Client: The target is the PUA domain of rat 60S ribosome subunit biogenesis protein NIP7 homolog: KYKVWIKPGAEQSFLYGNHVLKSGLGRITENTSQYQGVVVYSMADVPLGFGVAAKSTQDCRKVDPMAIVVFHQADIG

The starting nanobody, numbered sequentially rather than by an antibody scheme, is: QVQLVESGGGSVQAGGSLRLSCAASGKTSSIELMGWFRQAPGKEREGVAALIVAFREKYYADSVKGRFTVSLDNAKNTVYLQMNSLKPEDTALYYCAAALVVYLRPLNRDYYDYWGQGTQVTVSA

Structure prediction before any mutation:
Amino acid sequence: KYKVWIKPGAEQSFLYGNHVLKSGLGRITENTSQYQGVVVYSMADVPLGFGVAAKSTQDCRKVDPMAIVVFHQADIG
Amino acid sequence: QVQLVESGGGSVQAGGSLRLSCAASGKTSSIELMGWFRQAPGKEREGVAALIVAFREKYYADSVKGRFTVSLDNAKNTVYLQMNSLKPEDTALYYCAAALVVYLRPLNRDYYDYWGQGTQVTVSA
């Protein structure tokens, strides 16, 4: 139900097990709460794995580009 | 890091058409949302149309649905607003805007990071 889409430049890093930074965030579902489980997608709408929202949707707007917005849990790579 | 330049504005009689262009330059690969906004004298800037680049999802204000069409030319990093059946109430300064992340309501001006300087559209009765 809750989804995060990450930019092409962040895909390889996520597939290596790294967390997603704000600078790699492309789209996020409305009203995602902090610590909500999310499915992580590419901007081509391809599922990449699972994560946990490090920030709520609203807080993602406020953080700097280097802040973590999704904690990595698992991936298909 | 992103520069936006609008063009195509002008004067037209009611019922006429205009096509606005917005050329994006700089770090354009980071753009995920392109929008058109307008501001008439004495009014707040309002969303007109928007396009989520990766998904080609299009959004329109109710006042322009069926008359305006937003489109994207990826090869030229240019977004267009085709405005048909223009009315005097469409008279405004039209702005192109871009965002690096898609959060919510694509017609909400608060979610856009970069703005052009605007192009005037005047529709006479």

Where does it sit?

Consultant: Across the target's strand residues Trp5 and Gly26 to Ile28, loop residues including Lys7, Glu30, Met43 and Asp45, and helical Thr57, Cys60 and Arg61. Every structure and outcome here is computed, not measured.

Client: What do p.Ser30His, p.Glu57Ser, p.Tyr59Arg and p.Leu100Ile do to the nanobody?

Consultant: They are predicted to be very harmful. Originally, Ser30 (CDR1) and Leu100 (CDR3) hydrogen-bond through their backbones to target Lys7, while in CDR2 Glu57 salt-bridges target Arg27 and Tyr59 grazes it. The variant has no reliable placement. Removing an acid and adding a base near arginine may contribute.

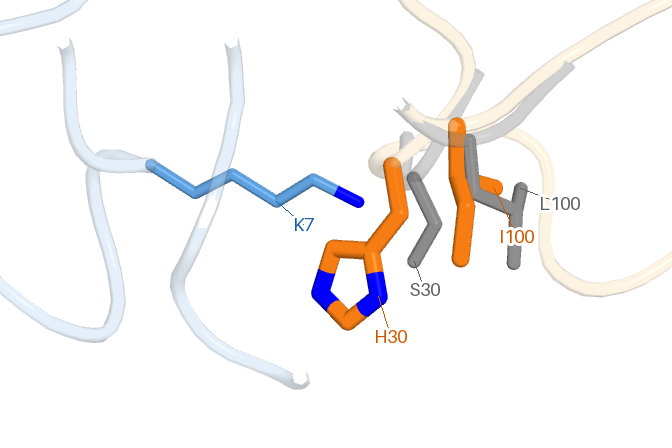
Mutations p.Leu100Ile and p.Ser30His near Lys7, overlaid on the earlier pose, with old side chains gray, new ones orange and target residues blue. The close-ups each come from a single predicted structure, whose polar contacts are dashed; the description keeps to bonds found in a majority of the models.

Client: And p.Leu104Asn, in CDR3?

Consultant: It far outperforms the start in silico, becoming the best design so far. Leucine rests against target Glu30, whereas asparagine only brushes it. A polar group may suit that charged neighbor better, though the contacts alone don't explain the gain.

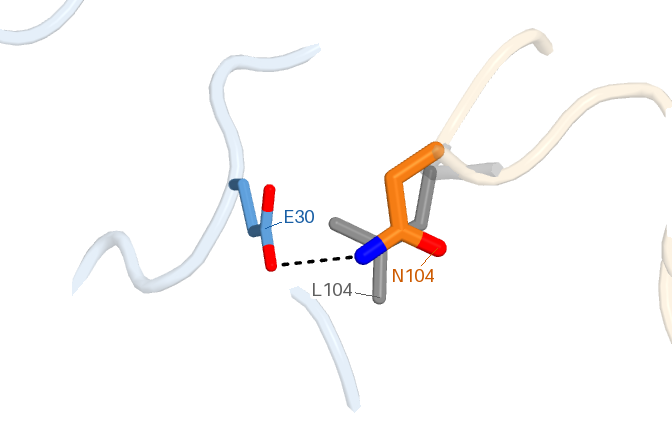
Mutation p.Leu104Asn beside target Glu30.

Client: Keeping that, what about p.Leu100Arg with p.Tyr103His?

Consultant: The modelled interface deteriorates, and the nanobody docks differently. Position 100's backbone bond moves from target Lys7 to Lys55. Tyr103 lies against target Ile28, Cys60 and Arg61, but histidine instead bonds to Asp64 and touches Met66 and Ala67.

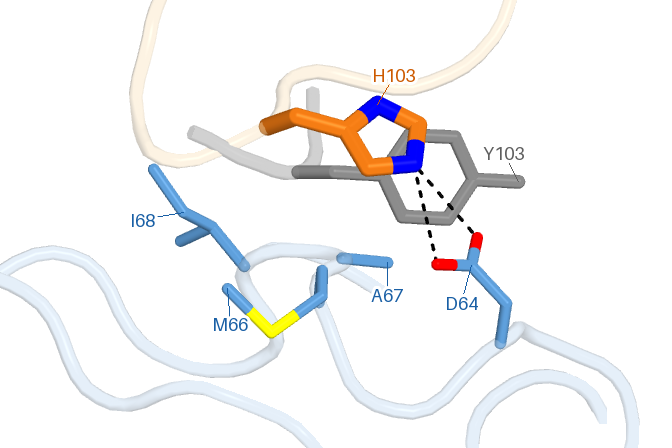
Mutation p.Tyr103His near target Asp64, Met66 and Ala67, with the old binder overlaid on the new pose.

Client: How about p.Glu57Met and p.Leu100Ile?

Consultant: This variant underperforms badly in silico. Its position is uncertain, but methionine cannot reproduce Glu57's salt bridge to target Arg27, and branched isoleucine might disturb the backbone bond to Lys7. Either could be responsible.

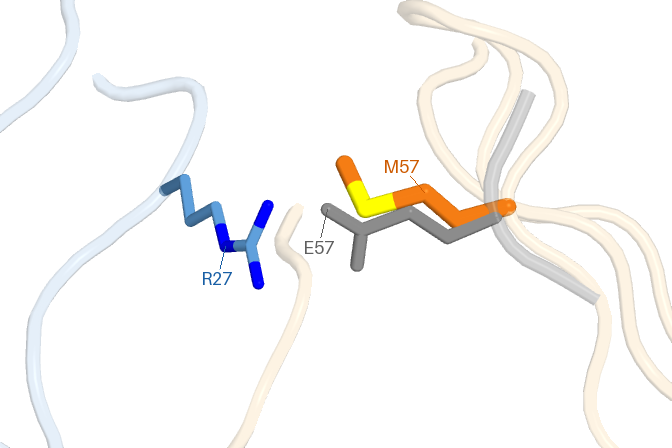
Mutation p.Glu57Met near target Arg27, overlaid on the earlier pose.

Client: And p.Glu32Gly, p.Ile52Thr, p.Phe55Thr and p.Tyr103Leu?

Consultant: They are computed to be highly unfavorable, with no dependable pose. Beforehand, Glu32 (CDR1) touches target Lys7 and Met43, Ile52 (CDR2) skims Arg27, and Phe55 (CDR2) covers Trp5, Arg27, Met43 and Asp45. With Tyr103 shrinking too, the variant probably sheds too much contact surface.

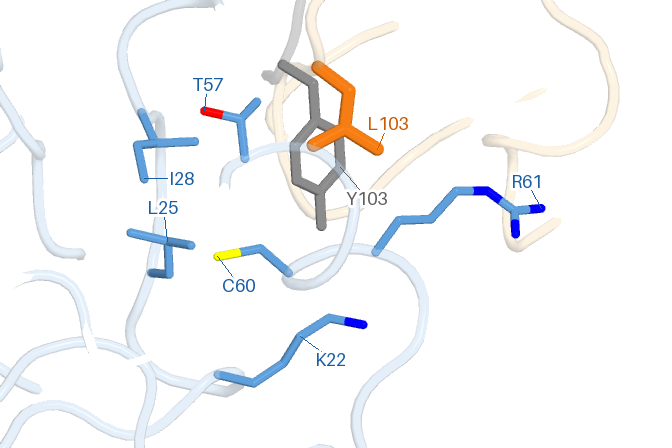
Mutation p.Tyr103Leu among target Ile28, Cys60 and Arg61.

Client: What does p.Val102Tyr do alone?

Consultant: It is predicted to be severely damaging. Like valine, tyrosine pairs its backbone with target Gly26 and Ile28 and leans on Arg27, and binder Arg105 even gains a salt bridge to target Glu30. The contacts leave this loss unexplained.

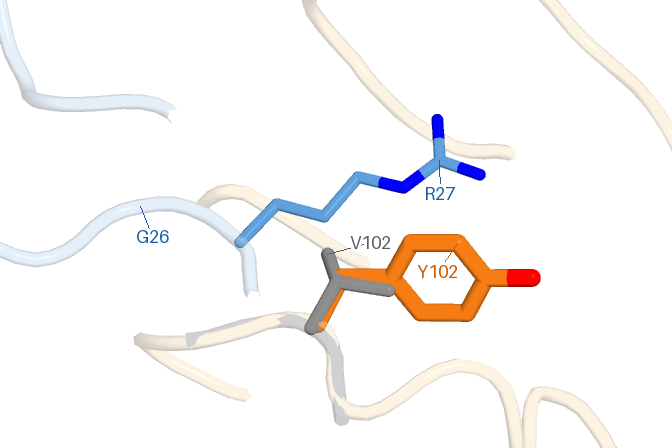
Mutation p.Val102Tyr beside target Gly26 and Arg27.

Client: What about p.Tyr103Val with p.Asn104Asp?

Consultant: The modelled interface improves, making this the best design so far. Val103 keeps target Arg61 but exchanges Ile28 and Cys60 for Glu30 and Thr57. Asp104 salt-bridges target Arg27, pairs backbones with Ile28 and touches Thr29. Binder Arg105 and Tyr111 now bond to target Glu30. These polar gains may outweigh losing the backbone bonds to Lys7 and binder Ala54's contact with Met43.

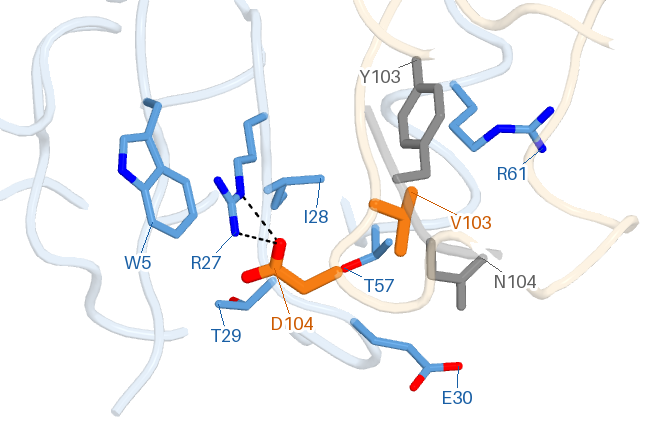
Mutations p.Tyr103Val and p.Asn104Asp near target Arg27, Ile28, Glu30 and Arg61.

Client: From there, p.Ile52Leu and p.Asp104Asn?

Consultant: That pair is predicted to be very harmful. Residue 52 still only grazes target Arg27. Asn104 retains the Ile28 and Thr29 contacts, but the Arg27 salt bridge becomes a hydrogen bond, and binder Phe55 loses target Asp45. Charge may matter in this arrangement, although Leu52 could share the blame.

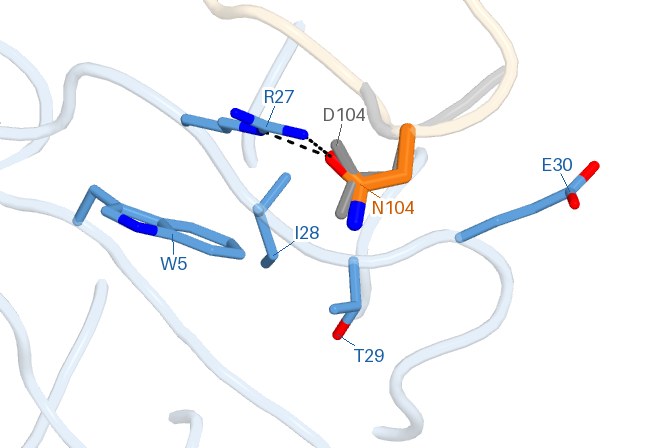
Mutation p.Asp104Asn near target Arg27, Ile28 and Thr29.

Client: And p.Ser30Val, p.Val103Tyr, p.Asp104Arg and p.Tyr111Asp?

Consultant: Together they are computed to be favorable, giving a new best design so far. Val30 and Leu100 restore the backbone bonds to target Lys7, Ala54 regains Met43, and Tyr103 lies along Thr57, Cys60 and Arg61. Arg104 abandons the target strand for Glu30, despite nearing the like-charged Arg61. Asp111 gives up tyrosine's Glu30 bond and salt-bridges Arg61, plausibly offsetting that repulsion. Binder Arg105 and Asp113 lose their salt bridges. No mutation can be credited individually.

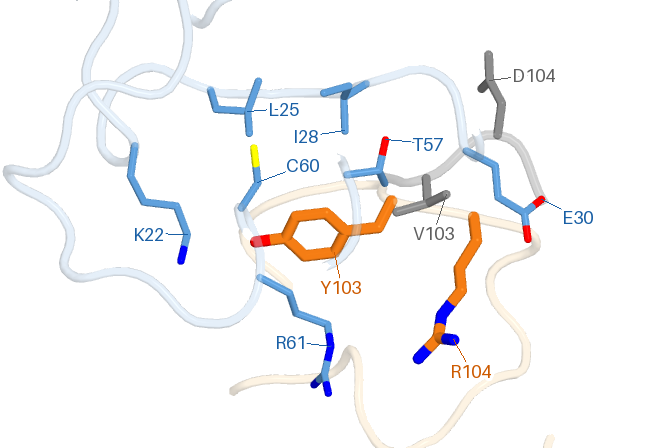
Mutations p.Val103Tyr and p.Asp104Arg near target Glu30, Thr57, Cys60 and Arg61.

Client: On that design, what about p.Arg104Glu and p.Asp111Tyr?

Consultant: The variant underperforms in silico. Glu104 still touches target Glu30 and salt-bridges Arg27, while binder Arg105 bridges to Glu30. However, Tyr111 merely rests on target Arg61, and binder Phe55 loses Arg27. The new charge pairs apparently fail to compensate.

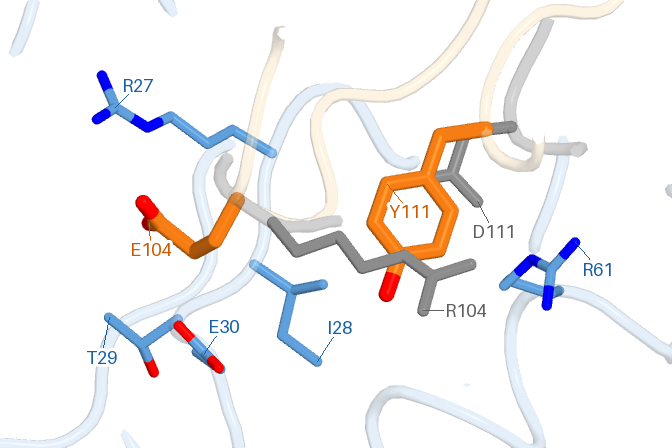
Mutations p.Arg104Glu and p.Asp111Tyr near target Arg27, Glu30 and Arg61.

Client: And p.Phe55Tyr by itself?

Consultant: The modelled interface deteriorates sharply. Tyrosine keeps target Arg27 and Asp45, but replaces phenylalanine's close packing against Trp5 and Met43 with hydrogen bonds to Trp5 and the Met43 backbone. This patch seems to prefer a nonpolar ring, perhaps because burying a hydroxyl costs more than its bonds repay.

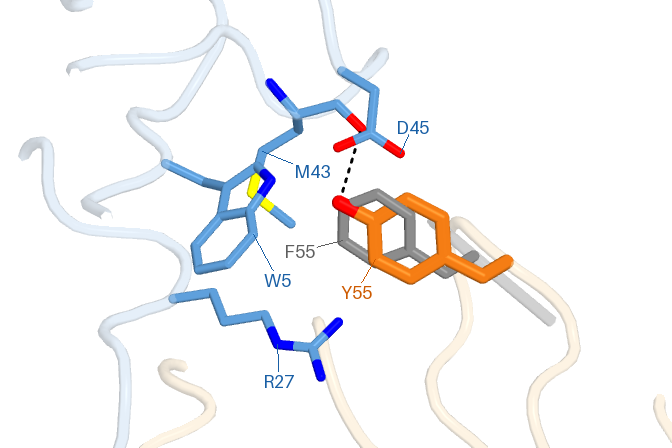
Mutation p.Phe55Tyr among target Trp5, Arg27, Met43 and Asp45.

Client: How do p.Ala54Val and p.Asp111Glu fare?

Consultant: They are predicted to be strongly damaging, and the docking becomes uncertain. Ala54 nestles against target Met43 and Asp111 pairs with Arg61. Both replacements preserve the chemistry but add size, so crowding or altered reach may be responsible.

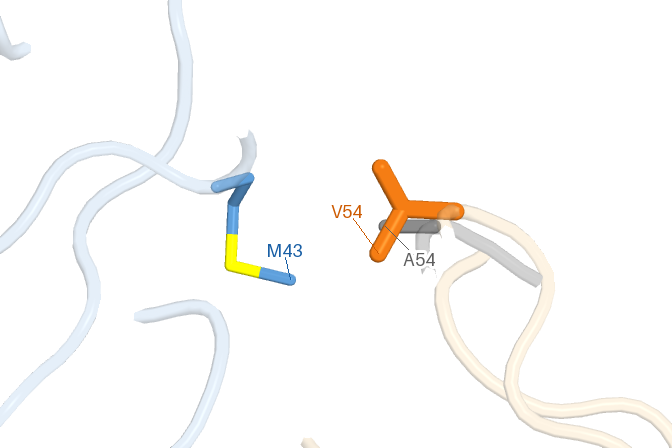
Mutation p.Ala54Val near target Met43, overlaid on the earlier pose.

Client: What about p.Phe55Ile with p.Val102Ala?

Consultant: That combination is computed to be very unfavorable, and the nanobody shifts. Both residues leave their usual partners for target Phe71, and Ala102 pairs backbones with Ile68 instead of Gly26 and Ile28. The smaller side chains may no longer anchor the original site.

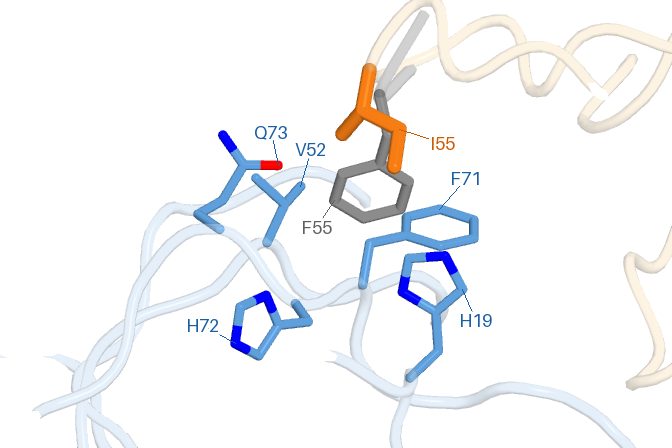
Mutation p.Phe55Ile near target Phe71, with the old binder overlaid on the new pose.

Client: And p.Phe55His, p.Glu57His, p.Arg104Gln and p.Asp110Arg?

Consultant: The variant underperforms heavily in silico. His55 hydrogen-bonds to target Met43's backbone and Asp45 but loses Trp5 and Arg27. His57 forfeits the Arg27 salt bridge, Arg110 loses aspartate's backbone bond to Arg61, and Tyr103 leaves Thr57. Gln104 moves from target Glu30 to Arg27, Ile28 and Thr29, apparently without making up the difference.

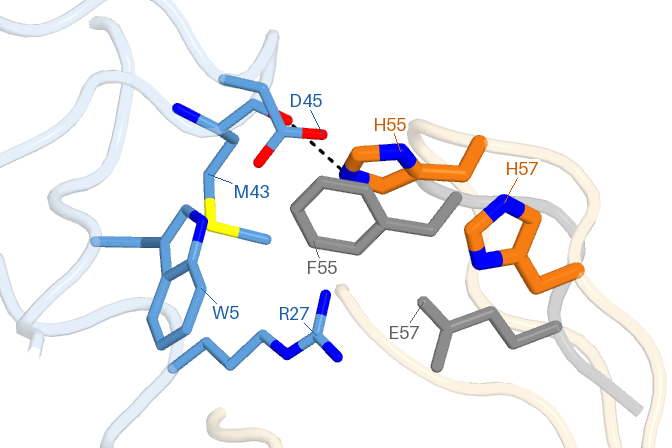
Mutations p.Phe55His and p.Glu57His near target Trp5, Arg27, Met43 and Asp45.

Client: What happens with p.Glu32Ala, p.Ile52Thr, p.Phe55Val and p.Val102Ala?

Consultant: They are predicted to be extremely harmful, and no trustworthy pose emerges. In the best design so far, Glu32 salt-bridges target Lys7 and touches Gly26 and Met43. Removing that charge while trimming the residues around target Arg27 probably leaves too little to hold the site.

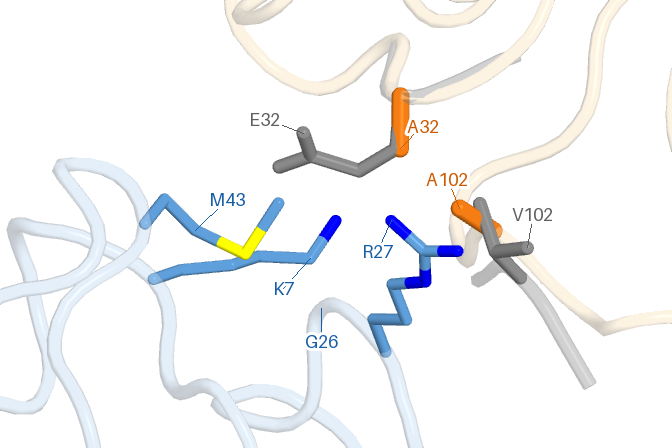
Mutations p.Val102Ala and p.Glu32Ala near target Lys7, Gly26, Arg27 and Met43, overlaid on the earlier pose.

Client: And p.Val102Tyr in this newer background?

Consultant: The modelled interface deteriorates greatly, this time without a credible placement. Valine's branched side chain favors strand geometry, so it may suit the pairing with target Gly26 and Ile28 better than a bulky ring.

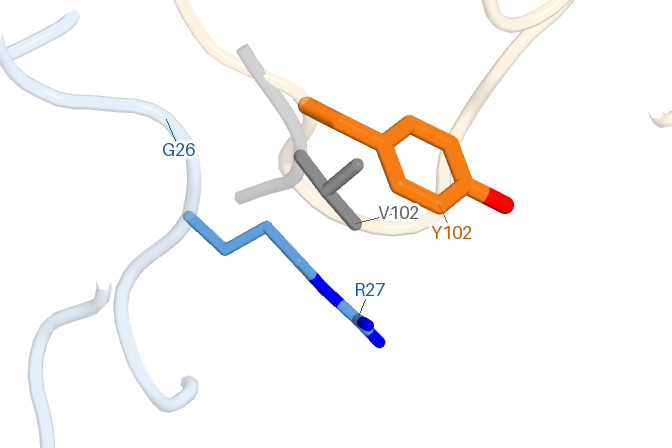
Mutation p.Val102Tyr beside target Gly26 and Arg27.

Client: What about p.Glu32Arg with p.Phe55Tyr?

Consultant: The pair is computed to be deeply unfavorable, with the pose unresolved. Arginine would put a positive charge where Glu32 pairs with target Lys7. Since Tyr55 is predicted to be damaging alone, the reversal's own cost is unclear.

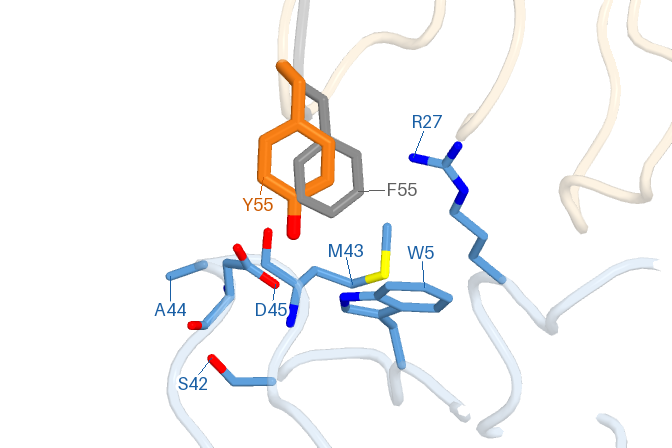
Mutation p.Phe55Tyr near target Trp5, Arg27, Met43 and Asp45, overlaid on the earlier pose.

Client: Which design is best overall?

Consultant: The one differing from the start by p.Ser30Val, p.Leu104Arg and p.Tyr111Asp. It far outperforms the start in silico, with a confidently modelled interface.

Its sequence is: QVQLVESGGGSVQAGGSLRLSCAASGKTSVIELMGWFRQAPGKEREGVAALIVAFREKYYADSVKGRFTVSLDNAKNTVYLQMNSLKPEDTALYYCAAALVVYRRPLNRDDYDYWGQGTQVTVSA

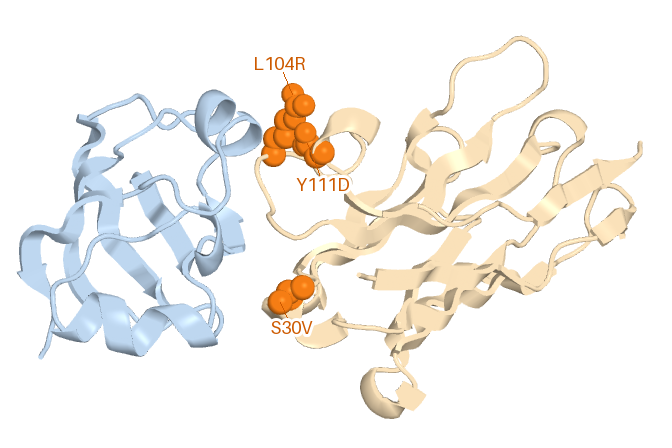
The final complex, with the target pale blue, the binder pale orange and side chains differing from the start as orange spheres.

Client: So what does this target want?

Consultant: The predictions favor a nonpolar ring, Phe55, on the target's Trp5 and Met43 patch, and compact Val102 pairing with its Gly26 to Ile28 strand. Single substitutions support both.

They also favor acids facing the target's bases: binder Glu32 with Lys7, Glu57 with Arg27, and Asp111 with Arg61, though these change only alongside other mutations. Small Ala54 and Val101 cover target Met43 and Leu25, while the backbones of binder residues 30, 100 and 110 hold target Lys7 and Arg61.

Binder positions 103 and 104 are more adaptable: Val with Asp and Tyr with Arg each appear in improved variants, and a polar residue at 104 seems preferable to leucine. The predictions argue against tyrosine at 55 or 102, shrinking several anchors together, and giving up those acids. An added hydrogen bond or salt bridge does not by itself mean stronger predicted binding.